Biochemist: A lone aspartate at this site faces an arginine of the starting nanobody. The target is a bacterial peptidase S24/S26A/S26B/S26C domain-containing protein: MGWATGHIAKLKGGETVIFRPRGGSMTGKIESGQLCTVEPIADLSALNVGDIVLCKVNGNEYLHLVKAIQGQRFQIGNNRGFINGWIGPSAIYGICTRVEA

The nanobody starts as: QVQLVESGGGLVQAGDSLRLACAASGIIDRIIHTGWFRQAPGKEREYIARINSNGRYTYYADSVKGRYTISRDNAKNTAYLQMNSLKPEDTANYYCAALVLEEDSSGVDLTYYWGQGTQVTVSS

The predicted pose of the binder on its target:
Amino acid sequence: MGWATGHIAKLKGGETVIFRPRGGSMTGKIESGQLCTVEPIADLSALNVGDIVLCKVNGNEYLHLVKAIQGQRFQIGNNRGFINGWIGPSAIYGICTRVEA
Amino acid sequence: QVQLVESGGGLVQAGDSLRLACAASGIIDRIIHTGWFRQAPGKEREYIARINSNGRYTYYADSVKGRYTISRDNAKNTAYLQMNSLKPEDTANYYCAALVLEEDSSGVDLTYYWGQGTQVTVSS
């Protein structure tokens, strides 16, 4: 029922997705309406702080930044200073690899 | 309009190694990832390995994990599949495939482009 539910289902099946997210929470990295390419990620050890992931935090779907990594725990936040929380690897579905007009 | 040309296939003995190459040409700036499928006679095509365009994210099918390594040389627009410890079960036609982001009058979409295939035969 969330905005990314269909994308998450495709990513879980190994399928790359494209979409144009709306909103200002990622301004400076993703402007509202820019085309984002999100690829499935099989090895979460490849993630770095600063990567943009499609994930769930407390049941809500976000395309947001990895702010910190501690073992198998990932802190998620937007580009406006808000921290969504910490999540485990099962709540990360894909990584944004391209942003373009 | 992407063209993919595979090379490096051949006949080898079990336990040998081979390196396949997939050279991309044409409008290549929107390739999302490149990888290989394989198809043995009478079997469905199997997606075996993939690497995204920046080289950071890979996928391997369980059937080849630990034995195959995918890599890329962005200066040459070429992806490589290093195949080690080859088994007769690896005998197949190997197809390079690239997922490409395309834009036309009907919108933006993701399209697979395919090479012609290169045969790998592993004798016991």

Structural biologist: Every structure and binding outcome here comes from a computer model, not a measurement. Numbering is sequential along each chain, with no antibody scheme.

Biochemist: In the nanobody's CDR3, V108 rests against target I18 and L35. Does V108P improve on the start?

Structural biologist: No, predicted binding is on par. Proline covers the same hydrophobic pair, so either small nonpolar side chain seems to serve. The starting design stays.

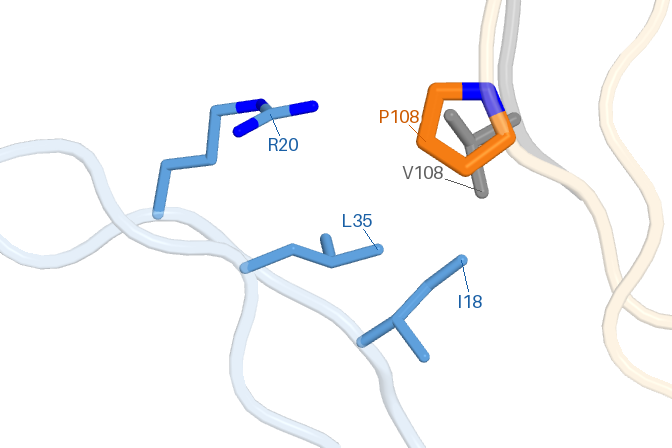
V108P beside target I18, R20 and L35, with the old side chain gray, the new one orange and target residues blue. These views use one predicted model apiece and draw its polar contacts as dashes; the discussion ignores those that don't recur across predictions.

Biochemist: CDR1's H33 grazes target T16 and E39, and CDR3's D109 grazes target I18. Is H33N/D109T likely to hurt?

Structural biologist: No, it should help, and it becomes the best design so far. N33 hydrogen-bonds to target E39, while T109 still only brushes I18. The new bond or the lost charge could be responsible.

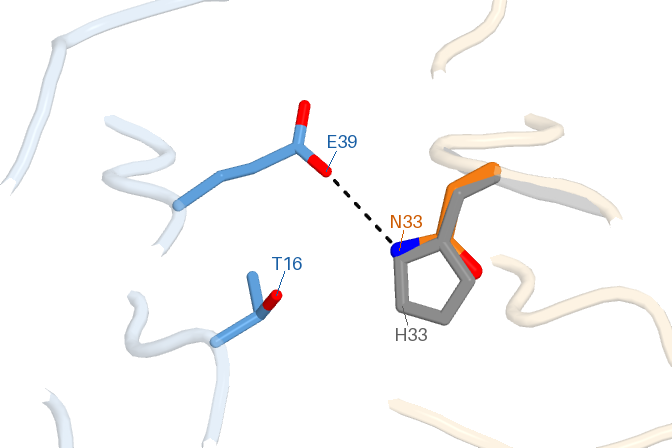
H33N near target T16 and E39.

Biochemist: CDR2's R56 makes a salt bridge with that aspartate, target D51, and hydrogen-bonds to target A46's backbone. Does R56T favour binding?

Structural biologist: It is predicted to disfavour it strongly, with no reliable binding pose. Threonine probably lacks both the reach and the charge for those contacts.

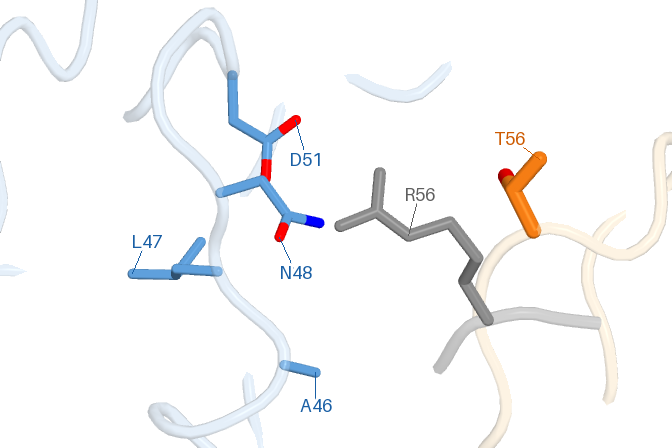
R56T near target A46 and D51.

Biochemist: In CDR3, L99 lies against target T16, and L110 against T16 and I18. Where does L99F/L110N stand?

Structural biologist: Far behind in the prediction, which cannot place the nanobody confidently. Phenylalanine may crowd the surface, or asparagine may remove hydrophobic cover; this trial cannot separate them.

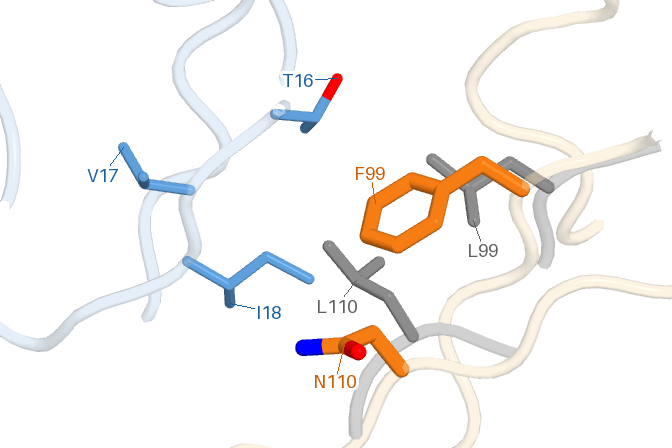
L99F/L110N near target T16, V17 and I18.

Biochemist: Is R56N, at the link to target A46 and D51, an improvement?

Structural biologist: No, it is a large predicted step backward. N56 finds no lasting partner, and neighbouring Y57 loses target I41. A short neutral amide apparently cannot replace arginine.

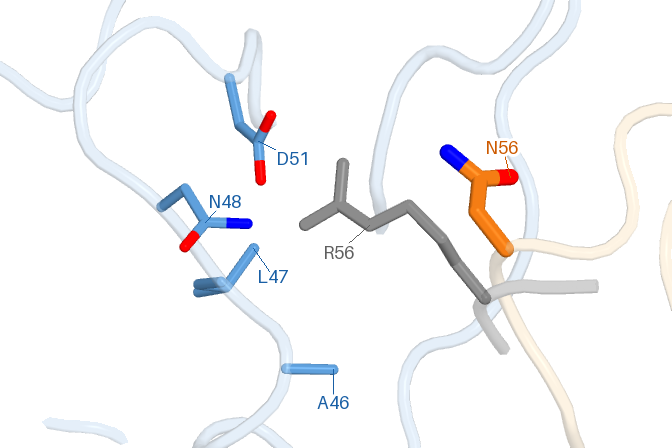
R56N near target A46 and D51.

Biochemist: CDR1's R30 pairs with target E100 but sits near the positive target R98. Would R30D hurt?

Structural biologist: Yes, it likely does. D30 bridges to R98 but now faces like-charged E100. It swaps one attraction and one repulsion for another pair, perhaps with poorer geometry.

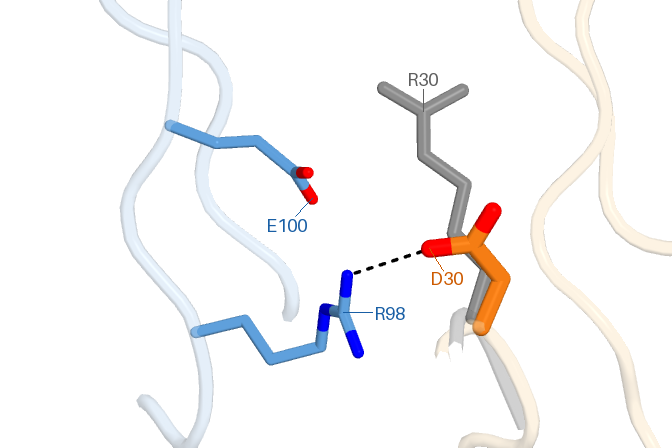
R30D beside target R98 and E100.

Biochemist: How does R56W, at the contact with target A46 and D51, affect binding?

Structural biologist: The model disfavours it. W56 holds no steady contact, and the interface shifts: nanobody R50 gains target E39 and P40's backbone, and Y59 gains target A42, while I32 loses target E39 and Y57 loses target A46. Bulk seems a poor replacement for charge.

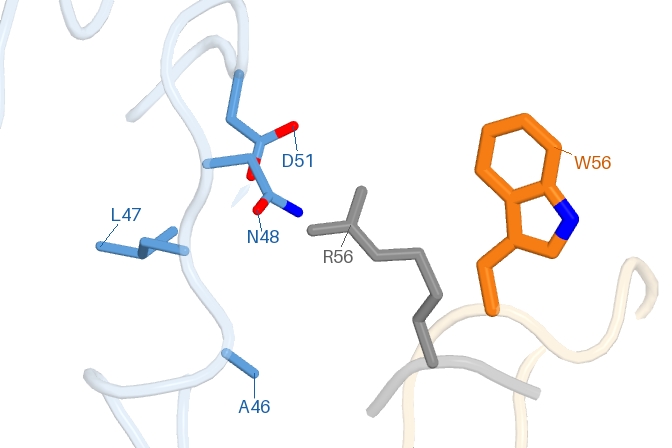
R56W near target A46 and D51.

Biochemist: R30 sits by target R98 and E100, and T109 skims target I18. Where does R30Q/T109L land?

Structural biologist: Behind the best design so far, by prediction. Q30 hydrogen-bonds to R98, and L109 gains no real packing. Losing the E100 salt bridge may outweigh the relieved repulsion, though leucine could contribute.

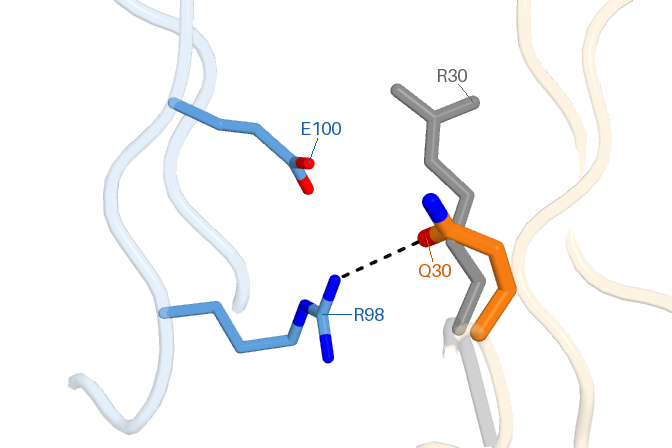
R30Q beside target R98 and E100.

Biochemist: Next to R56 and its partners, Y57 lies against target I41, A46, I95 and T97, here also hydrogen-bonding to D51. Is R56N/Y57K an improvement?

Structural biologist: No, predicted binding falls sharply, leaving no trustworthy pose. R56N alone already does badly, so we learn only that the lysine does not rescue it.

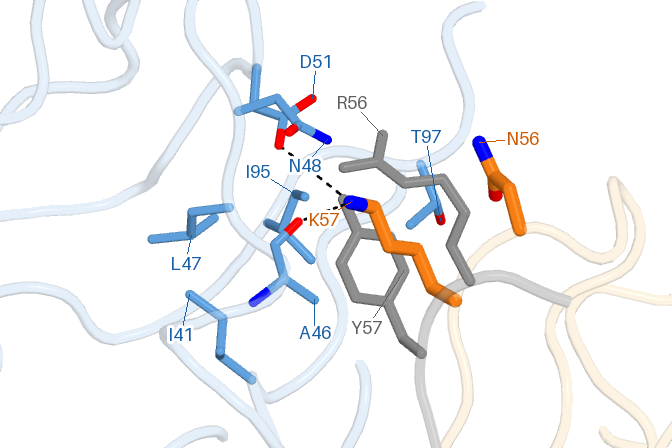
R56N/Y57K near target I41, A46, D51, I95 and T97.

Biochemist: CDR3's D104 has no stable target contact, and V108 covers target I18 and L35. Is D104T/V108P likely to do harm?

Structural biologist: No, it should help, and both substitutions are kept. P108 retains that packing and T104 stays out of steady contact, so contacts don't explain the gain. Proline alone was neutral, but in an earlier background, so the credit remains uncertain.

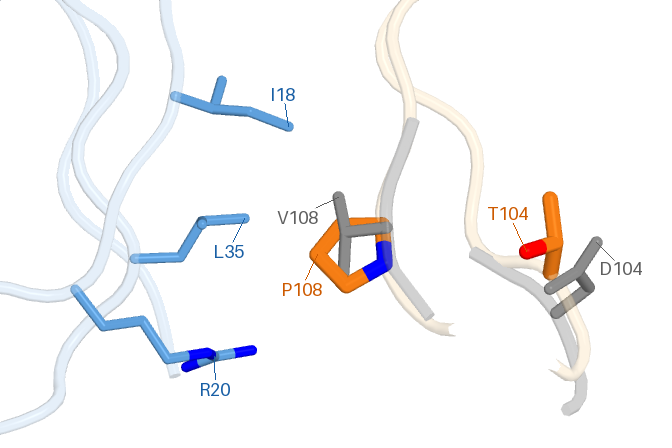
D104T/V108P with target I18, R20 and L35.

Biochemist: R30 pairs with target E100, and Y57 now rests on target A46, I95 and T97. Does R30W/Y57A favour binding?

Structural biologist: The prediction strongly disfavours it. W30 lies against target R98 and E100, and N33's intermittent hydrogen bond to target E39 reappears, but A57 loses hold of the target. Both the missing ring and the missing salt bridge may cost it.

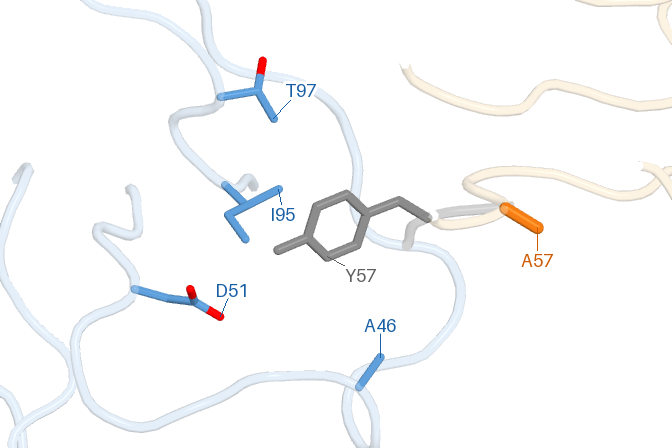
Y57A near target A46, I95 and T97.

Biochemist: And where does R30E/T109K stand, changing the neighbour of target R98 and E100 and the residue skimming target I18?

Structural biologist: Level in predicted binding, so it is not adopted. E30 bridges to R98 while facing E100, and K109 barely reaches I18. Glutamate's length may suit this spot better than aspartate's, or the lysine may compensate.

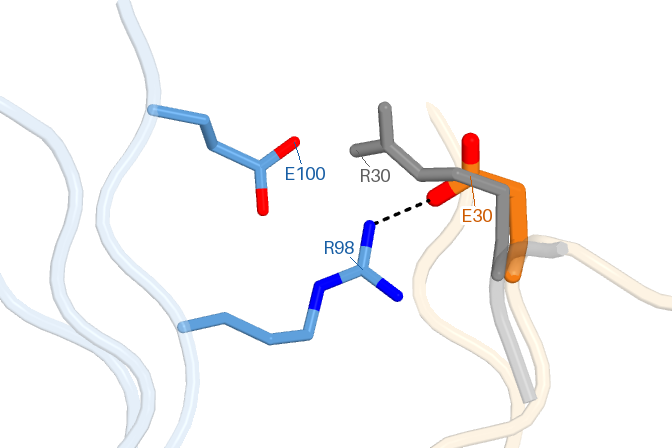
R30E beside target R98 and E100.

Biochemist: N33 only grazes target T16 and E39 in this design, and P108 covers target I18 and L35. Is reverting with N33H/P108V an improvement?

Structural biologist: No, it is a predicted step backward. The contacts hardly change and offer no explanation. At least one of N33 and P108 appears useful here.

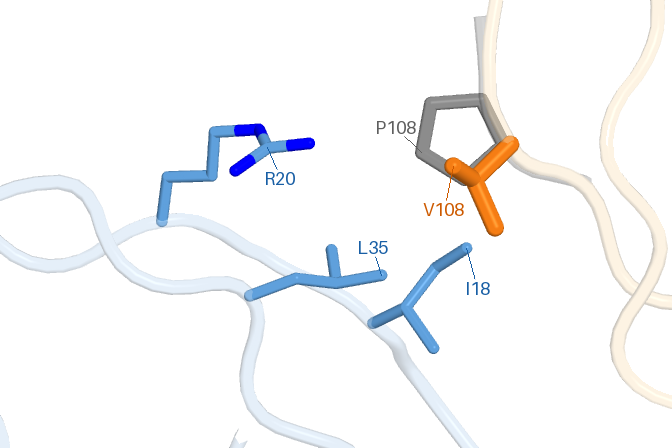
P108V beside target I18, R20 and L35.

Biochemist: CDR2's N52 brushes target E39 and T97, while R56 holds target A46 and D51. Would N52S/R56Y hurt?

Structural biologist: Yes, probably severely. S52 just skims E39, Y56 hydrogen-bonds to target N48 instead, and N33 bonds to E39 again. Losing arginine is the likely cause, given its other replacements, though serine is not tested alone.

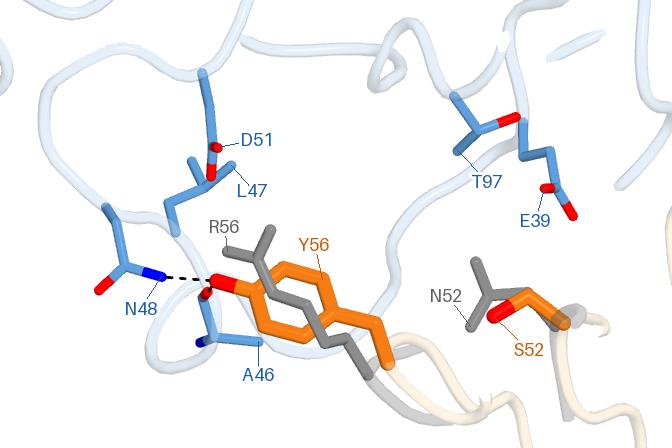
N52S/R56Y near target E39, A46, N48 and D51.

Biochemist: What does Y57F do to binding, at the ring resting on target A46, I95 and T97?

Structural biologist: It is predicted to favour it and is carried forward. F57 nestles against target I41, A46 and I95. Without the hydroxyl, the ring presumably settles better into this hydrophobic patch.

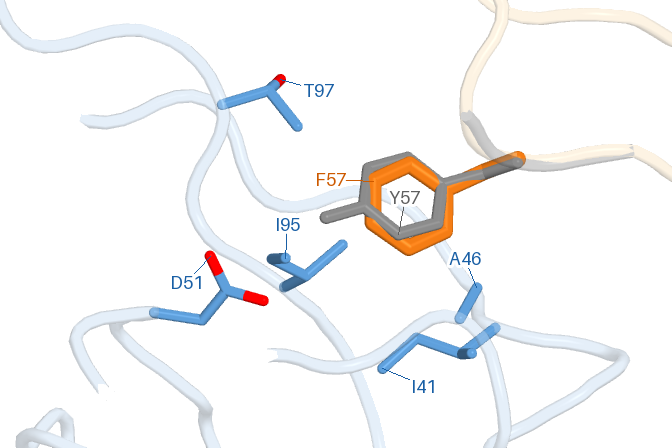
Y57F among target I41, A46, I95 and T97.

Biochemist: With F57 on that patch and L99 on target T16, where does F57V/L99M stand?

Structural biologist: Far behind, according to the model. V57 only skims target P40, I95 and T97, while M99 keeps T16. Valine is probably too small to fill the patch, although methionine may share the blame.

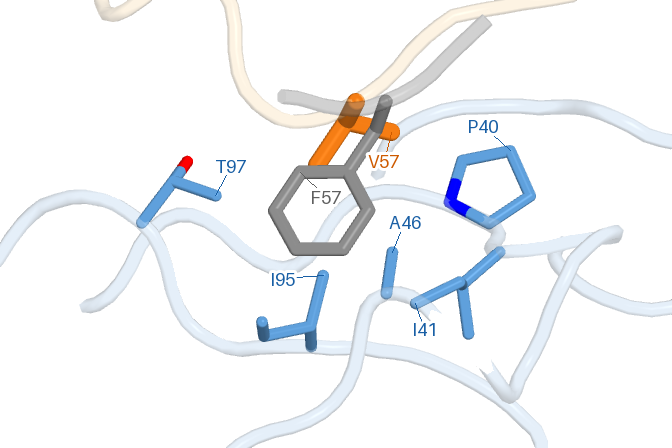
F57V near target P40, I41, A46, I95 and T97.

Biochemist: Which design is best overall?

Structural biologist: H33N/Y57F/D104T/V108P/D109T, predicted to bind far better than the start, with a confidently modelled interface: QVQLVESGGGLVQAGDSLRLACAASGIIDRIINTGWFRQAPGKEREYIARINSNGRFTYYADSVKGRYTISRDNAKNTAYLQMNSLKPEDTANYYCAALVLEETSSGPTLTYYWGQGTQVTVSS

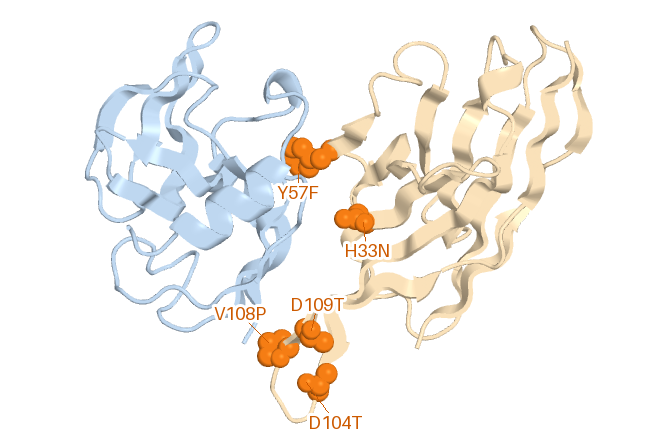
The final complex, with the target pale blue, the nanobody pale orange and changed side chains as orange spheres.

Biochemist: So what does this target want from a binder?

Structural biologist: The predictions most clearly favour arginine at nanobody position 56, reaching target D51 and A46's backbone, beside an aromatic ring at 57, preferably phenylalanine, on target I41, A46 and I95. In CDR3, nonpolar L99, L101, P108 and L110 cover target T16, V17, I18 and L35.

Nanobody D29 makes a backbone hydrogen bond with target R98, I32 rests on target T37 and E39, and N52 hydrogen-bonds to E39, though none is tested alone. Position 30 seems to suit a long charged side chain facing target R98 and E100. Asparagine at 33 and threonines at 104 and 109 are favoured only in combinations.

The models argue against neutral replacements at 56, small side chains at 57, aspartate at 30, and the L99F/L110N pair.